# A nanobody against dephospho-CoA kinase

The target is dephospho-CoA kinase from an unclassified Candidatus Melainabacteria organism, an enzyme that completes coenzyme A synthesis. The site is a largely helical surface where hydrophobic side chains lie among charged and polar ones.

Target sequence: MKNILASDSPYLIGITGGFGTGKSLAGKILEGAGITVIDTDEIVKNILETKNNITLTIQNEFGAGIIINKPGEYINRKALAKIIFNDDLKRKKLESILHPEVNKVLDYFILQNKDKSIIAVLVPLLFECHLESFYNEIWCVTCKSEIQLERLLKKGFTPDEIKLRINSQLPIKEKTKKSNFVIDNSDTIDETKKQVLSRLTELVQSNHNPRLSGDK

Starting nanobody: QVQLQESGGGLVQAGGSLRLSCAASGTISKDDVMGWYRQAPGKERELVAGIISPGITLYADSVKGRFTISRDNAKNTVYLQMNSLKPEDTAVYYCAVVTLRSRYNKENQIYWGQGTQVTVSS

Predicted starting complex, target first:
Amino acid sequence: MKNILASDSPYLIGITGGFGTGKSLAGKILEGAGITVIDTDEIVKNILETKNNITLTIQNEFGAGIIINKPGEYINRKALAKIIFNDDLKRKKLESILHPEVNKVLDYFILQNKDKSIIAVLVPLLFECHLESFYNEIWCVTCKSEIQLERLLKKGFTPDEIKLRINSQLPIKEKTKKSNFVIDNSDTIDETKKQVLSRLTELVQSNHNPRLSGDK
Amino acid sequence: QVQLQESGGGLVQAGGSLRLSCAASGTISKDDVMGWYRQAPGKERELVAGIISPGITLYADSVKGRFTISRDNAKNTVYLQMNSLKPEDTAVYYCAVVTLRSRYNKENQIYWGQGTQVTVSS
Repeated sequence: MKNILASDSPYLIGITGGFGTGKSLAGKILEGAGITVIDTDEIVKNILETKNNITLTIQNEFGAGIIINKPGEYINRKALAKIIFNDDLKRKKLESILHPEVNKVLDYFILQNKDKSIIAVLVPLLFECHLESFYNEIWCVTCKSEIQLERLLKKGFTPDEIKLRINSQLPIKEKTKKSNFVIDNSDTIDETKKQVLSRLTELVQSNHNPRLSGDK
Repeated sequence: QVQLQESGGGLVQAGGSLRLSCAASGTISKDDVMGWYRQAPGKERELVAGIISPGITLYADSVKGRFTISRDNAKNTVYLQMNSLKPEDTAVYYCAVVTLRSRYNKENQIYWGQGTQVTVSS
């Protein structure tokens, strides 16, 4: 399936992980190495910034109390997050509204970058949404639970919010078992960088990527 | 099988406005993505604005608040209203239609117009 797209299709790396494990750092490291990175959280943010059919549907489902309606922020994302991470049915409803549009925007960006050898996509809910077959390989960003908690508290999340968000996702151990490559982001940025760049070097030197090898 | 015809380019002073139009013909769905790209000399072609779905628009950061994309599905025409133009906006502007048939289908295509020159003088 992955090689059906075209002989010169980009090699797609899906990057997932747990809440607060550092997917964005992995993305920044890849960007610094010249890799095109697409962040699906930024796609969601852009959809929620303005009044549109998606945000009106969300307003109808979740009420006017989540509307802030100021430049660059139509939906109050913090208010919405409190609602959905306290209520699993509402979370799934929001996902069903957003995911078709997020996927369309993602597909548009991938096509726009069809000349790239490798594209990395940050996909927090890759396994929860059953997106495995879309990617040529999957990376999971992990960190030790105590580091994860420390980092999230510094960002202003409460312990209850952290517990709810972690519990709304598949356990990180399941994600690592399903992934082709695991990044441990518990230590320094340099240690994370070494892991990312080492895997990238393996991919470039291998003929497993049809684009890099010229083999189909 | 999509043909694109751009119009509305030209020379304008900084601070001025232009409205680009792009009429599409051939096999086009209201669900196809329509957008505008631009290419300045010596630079890569970049997205300016796109209509991905009804109500879902994307803009390059450099044009947010100044440019507005719109679409008339009855005429299969996409427009780019360009206000508060700057010399940095000088480029050839290309209309595009993107057919997204399937996430896993090679039939996804980008069709390009021939381009229209926009020149913003200081």

All structures and binding outcomes here are computed, not measured. Residues are numbered sequentially along each chain, without an antibody numbering scheme. Each variant is made from, and compared with, the best design so far, called the parent.

## The CDR2 loop

Q: Binder Gly55 only grazes target Asn52. Should serine in place of Gly55 be avoided?

A: Yes, predicted binding drops sharply. No reliable bound structure emerges, and so slight an original contact does not explain the loss.

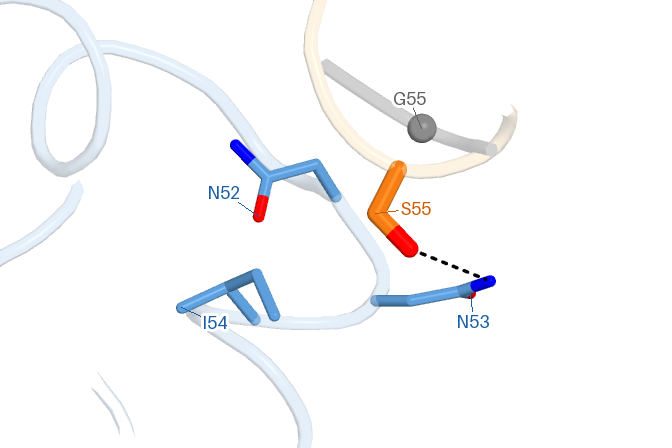
Serine in place of Gly55 near target Asn52, Asn53 and Ile54, with the old side chain gray, the new one orange and target residues blue. These views use one predicted model apiece and draw its polar contacts as dashes; the description keeps to bonds found in a majority of the models.

Q: Binder Ile56 rests against target Asn52. Is tryptophan in place of Ile56 bad news for binding?

A: Yes, the prediction is bad news. Tryptophan keeps Asn52 and reaches target Ile47, Ile54 and Val105, but binder Ile52 loses target Val105. The bulky ring may disturb how its neighbors sit.

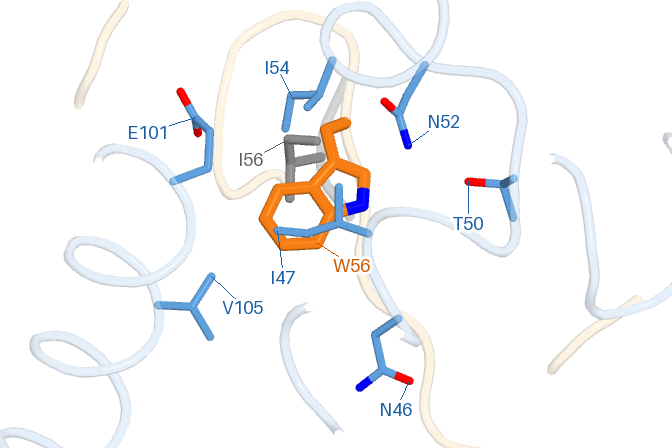
Tryptophan in place of Ile56, with target Ile47, Asn52, Ile54 and Val105.

Q: Binder Ser53 hydrogen-bonds to target Glu101 and Lys104. With glycine in place of Ser53, is the variant a stronger or weaker binder than the parent?

A: Much weaker by prediction, with no dependable placement on the target. Removing the hydroxyl probably costs polar contacts, and glycine may also loosen the loop.

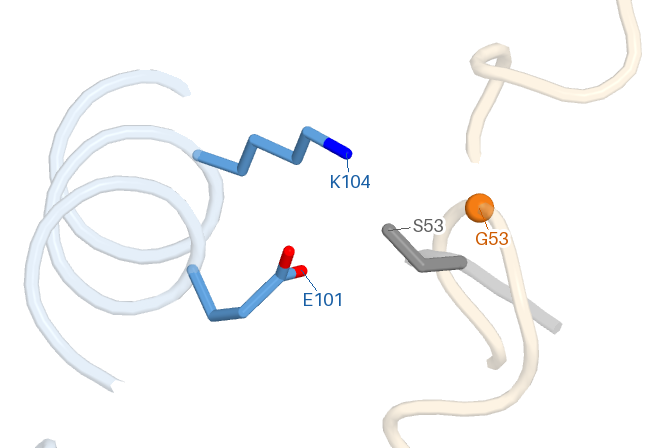
Glycine in place of Ser53, with target Glu101 and Lys104.

Q: Binder Pro54 brushes target Asn53. Say we put serine in place of Pro54: gain, loss or no real change?

A: A predicted gain, and this variant becomes the parent. Ser54 forms a backbone-to-backbone hydrogen bond with Asn53, plausibly helped by the backbone NH that proline lacks. Binder Asp31 trades its backbone hydrogen bond to target Lys104 for a salt bridge, and binder Thr57 gains a backbone hydrogen bond to target Asn46.

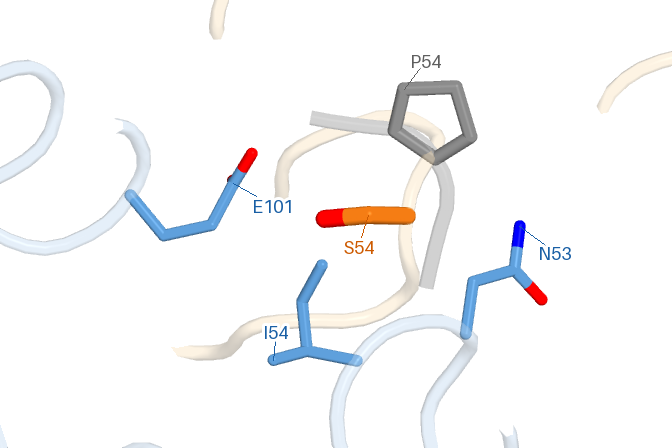
Serine in place of Pro54, with target Asn53, Ile54 and Glu101.

## CDR3 along the target helix

Q: Binder Arg103 lies against target Asn103, Asp107 and Phe134, forming a salt bridge with Asp107. Should glutamine in place of Arg103 be avoided?

A: Yes, modelled binding falls. Glutamine still touches Asp107 and Phe134 but no longer Asn103. Being neutral, it cannot form the salt bridge, a likely reason for the loss.

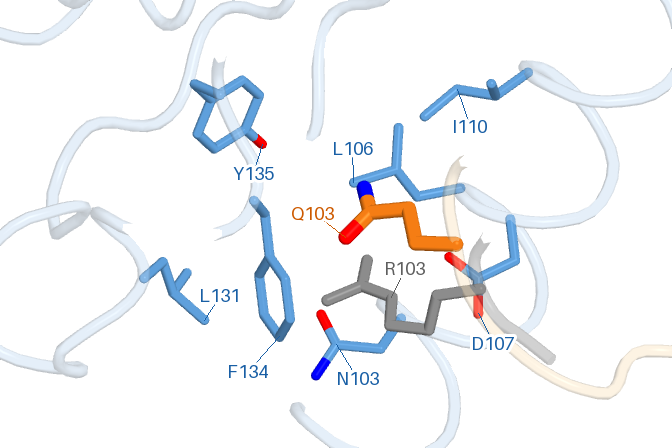
Glutamine in place of Arg103, with target Asn103, Asp107 and Phe134.

Q: Is glycine in place of Arg103, the same salt-bridging residue, bad news for binding?

A: Yes, binding is expected to weaken. Glycine makes no lasting target contact, so the loss probably reflects both missing charge and missing packing.

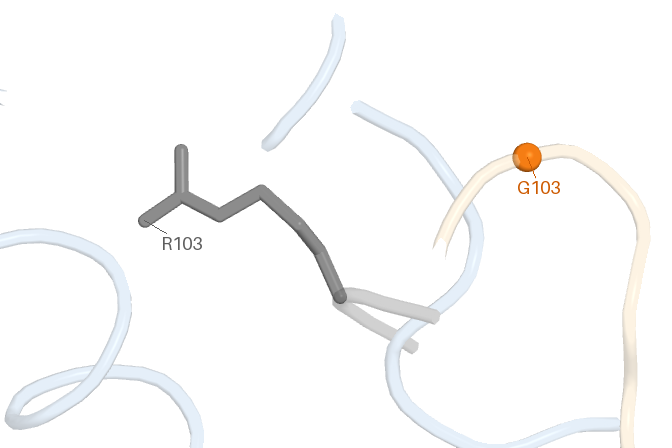
Glycine in place of Arg103, with the old binder laid onto the new pose and no target residue close enough to draw.

Q: Binder Val98 sits against target Tyr108. Does threonine in place of Val98 make a stronger or weaker binder?

A: Stronger, as predicted, and the change is carried forward. Threonine keeps Tyr108 and adds target Leu111. Its valine-like shape probably preserves the fit, though the contacts show no clear role for its hydroxyl.

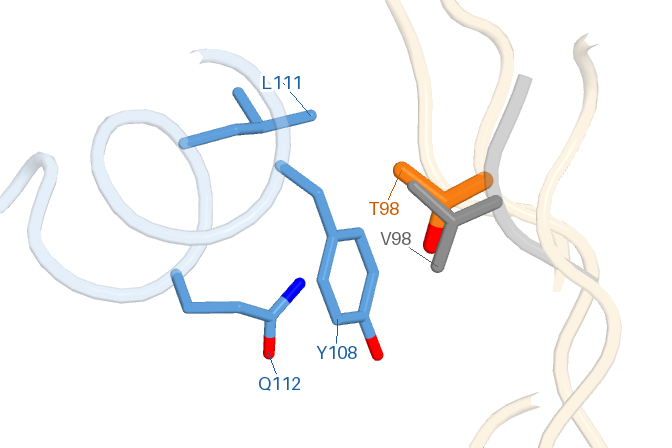
Threonine in place of Val98, with target Tyr108, Leu111 and Gln112.

Q: Binder Leu100 touches target Lys104, Asp107 and Tyr108, and binder Arg103 pairs with Asp107. Binder Tyr104 hydrogen-bonds to target Ser133 and touches target Phe134. Say we put tyrosine in place of Leu100, leucine in place of Arg103 and phenylalanine in place of Tyr104: gain, loss or no real change?

A: No real change is predicted, so the parent stays. The new Tyr100 trades target Tyr108 for Asn103. Binder Leu103 and Phe104 both meet target Leu106 and Phe134, and Phe104 also reaches target Leu12 and Ile110. This hydrophobic packing, with new hydrogen bonds to Asp107, may offset the lost salt bridge.

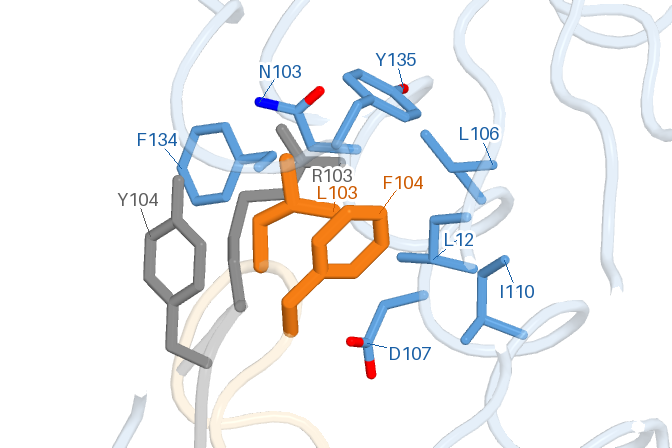
Leucine in place of Arg103 and phenylalanine in place of Tyr104, with target Leu12, Leu106, Asp107, Ile110 and Phe134.

## Contacts across the three loops

Q: Binder Asp31 in CDR1 forms a salt bridge with target Lys104. Binder Ser54 meets target Asn53 and Ile54, while binder Tyr104 meets target Ser133 and Phe134. Should we avoid combining glutamate in place of Asp31, phenylalanine in place of Ser54 and glutamate in place of Tyr104?

A: Yes, computed binding falls steeply. Glu31 keeps the salt bridge, but Phe54 loses the backbone bond to Asn53 and Glu104 has no stable contact. Binder Thr57 also loses target Asn46. Disruption of CDR2 is a plausible cause, but no single change can be blamed.

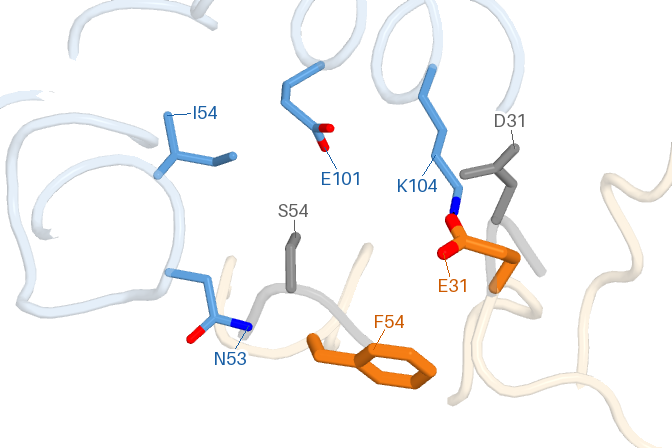
Phenylalanine in place of Ser54 and glutamate in place of Asp31, with target Asn53, Ile54, Glu101 and Lys104.

## The CDR3 side chains

Q: Binder Leu100 nestles against target Lys104, Asp107 and Tyr108. Is phenylalanine in place of Leu100 bad news?

A: Yes, predicted binding declines. The ring keeps Asp107 and Tyr108 but trades Lys104 for target Leu111. Leucine's branched shape may fit this stretch of helix better.

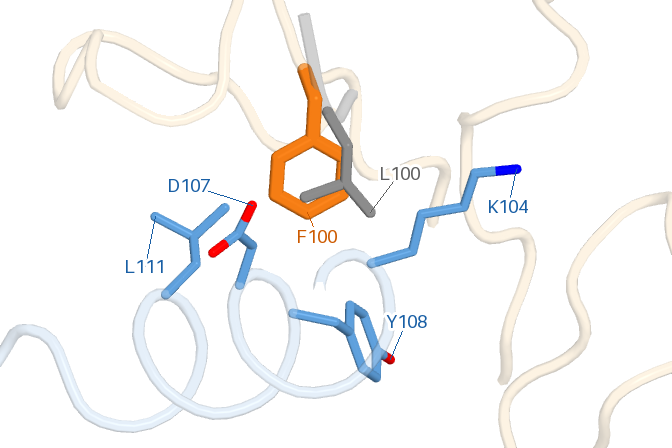
Phenylalanine in place of Leu100, with target Lys104, Asp107, Tyr108 and Leu111.

Q: Binder Tyr104 contacts target Ser133 and Phe134. With leucine in place of Tyr104, is the variant stronger or weaker?

A: Neither; it is modelled about on par with the parent, which stays. Leucine keeps Phe134 and loses the Ser133 hydrogen bond, suggesting that this bond adds little.

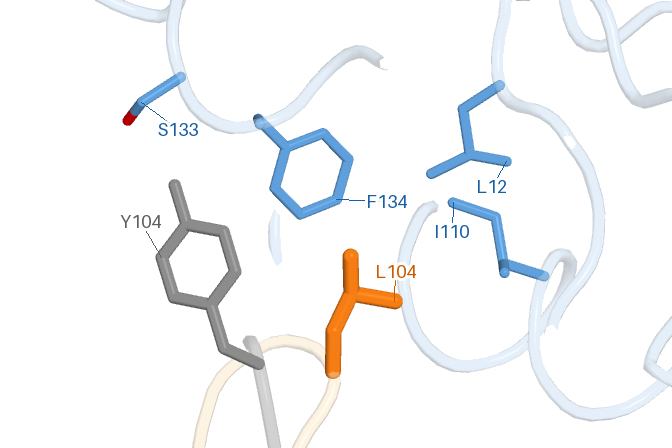
Leucine in place of Tyr104, with target Leu12, Ile110, Ser133 and Phe134.

Q: Say we put alanine in place of Tyr104, the same partner of target Ser133 and Phe134: gain, loss or no real change?

A: No real change is expected, and tyrosine stays. Alanine holds neither contact, so the packing at this position also seems dispensable.

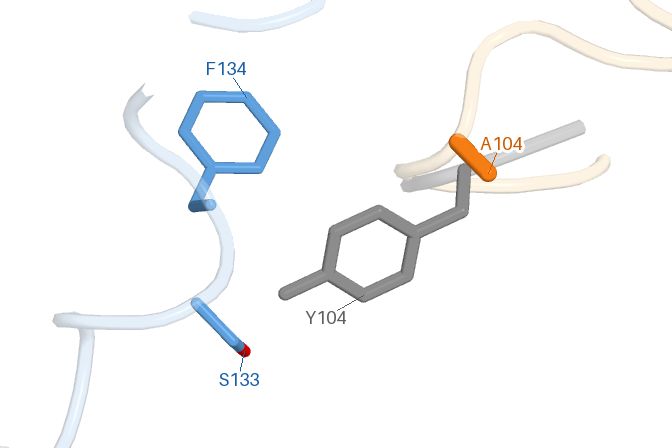
Alanine in place of Tyr104, with target Ser133 and Phe134.

Q: Binder Thr98 touches target Tyr108 and Leu111, binder Thr99 skims Leu111, and binder Leu100 meets target Lys104, Asp107 and Tyr108. Should we avoid combining phenylalanine in place of Thr98, methionine in place of Thr99 and aspartate in place of Leu100?

A: Yes, predicted binding is far poorer, and no convincing complex forms. The ring may crowd Tyr108, or the aspartate may repel Asp107, but the effects cannot be separated.

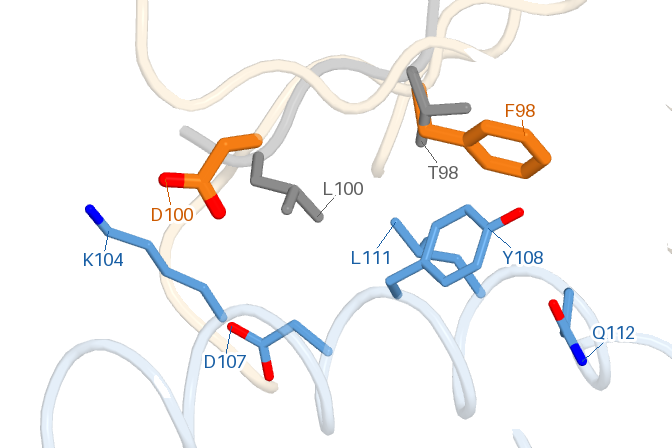
Phenylalanine in place of Thr98 and aspartate in place of Leu100, with target Lys104, Asp107, Tyr108 and Leu111.

## Packing in CDR2 and CDR3

Q: In the parent, binder Ile52 touches target Lys104, and binder Ile56 touches target Ile47, Ile54 and Glu101. Binder Asn105 has no persistent contact. Is it bad news to combine phenylalanine in place of Ile52, valine in place of Ile56 and glycine in place of Asn105?

A: No, the prediction is good news, and all three changes pass into the new parent. Phe52 spans target Lys104, Val105 and Tyr108, while Val56 meets target Ile47, Asn52 and Glu101. Gly105 stays clear of the target. Binder Ser54 gains a hydrogen bond to Glu101, though binder Thr98 loses target Leu111 and binder Tyr104 loses target Phe134. Broader packing on the helix may explain the gain, but no change is tested alone.

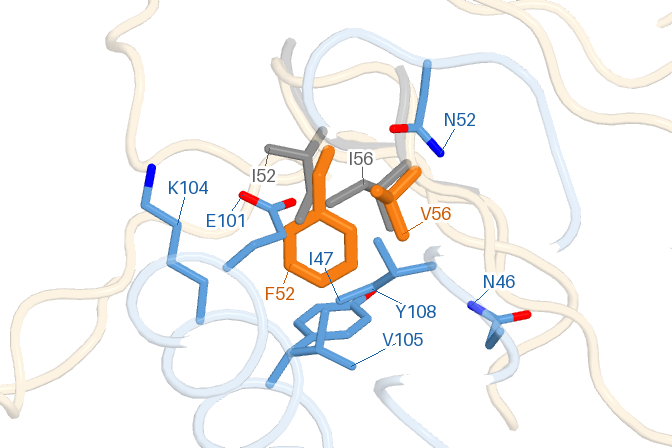
Valine in place of Ile56 and phenylalanine in place of Ile52, with target Ile47, Asn52, Glu101, Lys104, Val105 and Tyr108.

Q: Binder Arg103 still touches target Asn103 and Phe134 and pairs with target Asp107. Does phenylalanine in place of Arg103 make a stronger or weaker binder?

A: Weaker, by prediction. The ring touches all those residues and adds target Leu106, but this packing apparently does not repay the lost salt bridge.

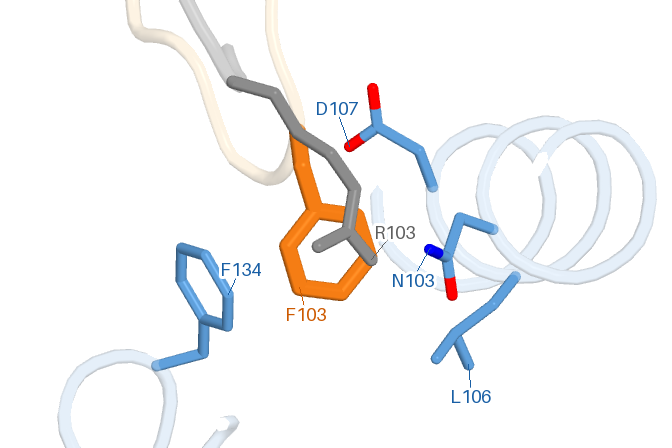
Phenylalanine in place of Arg103, with target Asn103, Leu106, Asp107 and Phe134.

Q: Binder Ile110 leans on target Leu111. Say we put valine in place of Ile110: gain, loss or no real change?

A: No real change is computed, and the parent stays. The shorter valine scarcely reaches Leu111, so this contact probably contributes little.

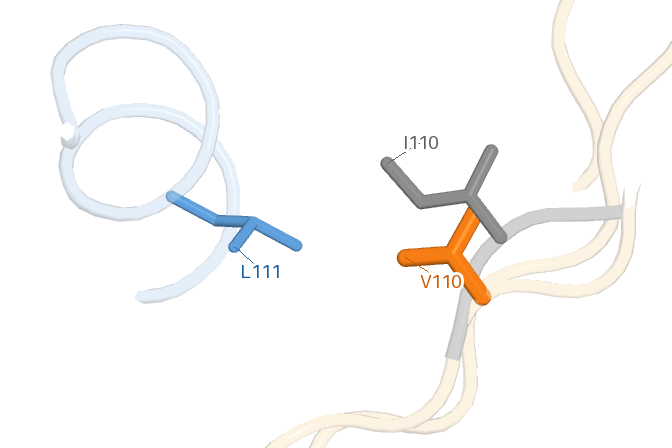
Valine in place of Ile110, with target Leu111.

Q: Binder Gly55 still only grazes target Asn52. Should leucine in place of Gly55 be avoided?

A: Not necessarily; it is predicted to be neutral, and glycine stays. Leucine settles against Asn52, so this position can take a side chain. Serine was tried in a different parent, and the contacts do not explain the contrast.

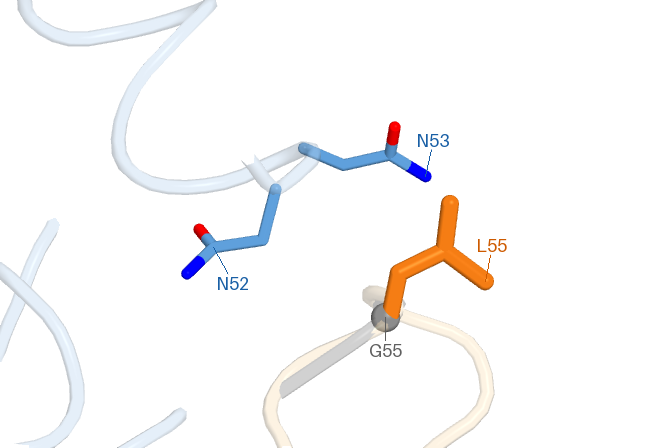
Leucine in place of Gly55, with target Asn52 and Asn53.

## The whole interface

The best design overall carries Phe52, Ser54, Val56, Thr98 and Gly105. It is predicted to bind far better than the starting nanobody, with a confidently modelled interface.

Final nanobody: QVQLQESGGGLVQAGGSLRLSCAASGTISKDDVMGWYRQAPGKERELVAGIFSSGVTLYADSVKGRFTISRDNAKNTVYLQMNSLKPEDTAVYYCAVTTLRSRYGKENQIYWGQGTQVTVSS

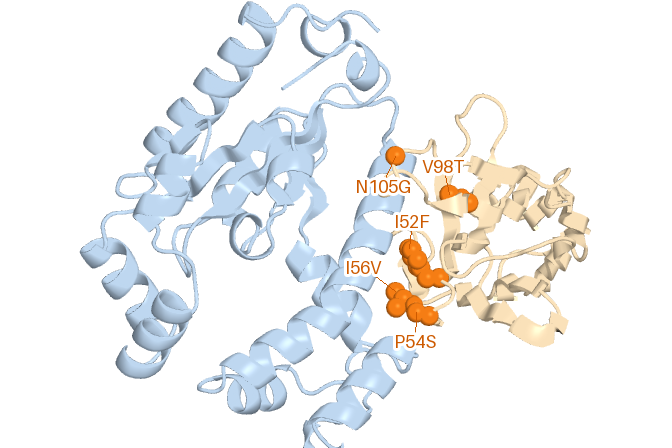
The final complex, with the target pale blue, the binder pale orange and the side chains that differ from the start as orange spheres.

The predictions favor close packing around target Tyr108, supplied by binder Val33, Leu47, Phe52, Leu58, Thr98 and Leu100, with a hydrogen bond from framework Tyr37. Threonine suits binder position 98, and leucine suits position 100 better than phenylalanine. Opposite charges flank this patch: binder Asp31 pairs with target Lys104, and binder Arg103 with target Asp107. Every lone replacement of that arginine weakens predicted binding.

In CDR2, the predictions favor serine at 53 and 54, the latter bonding to target Asn53 and Glu101, and a modest branched side chain at 56. Binder positions 104 and 110 tolerate smaller hydrophobic residues. The changes they disfavor include glycine at 53, tryptophan at 56 and, at least in the starting loop, serine at 55, along with the combinations that put phenylalanine at 54 or 98.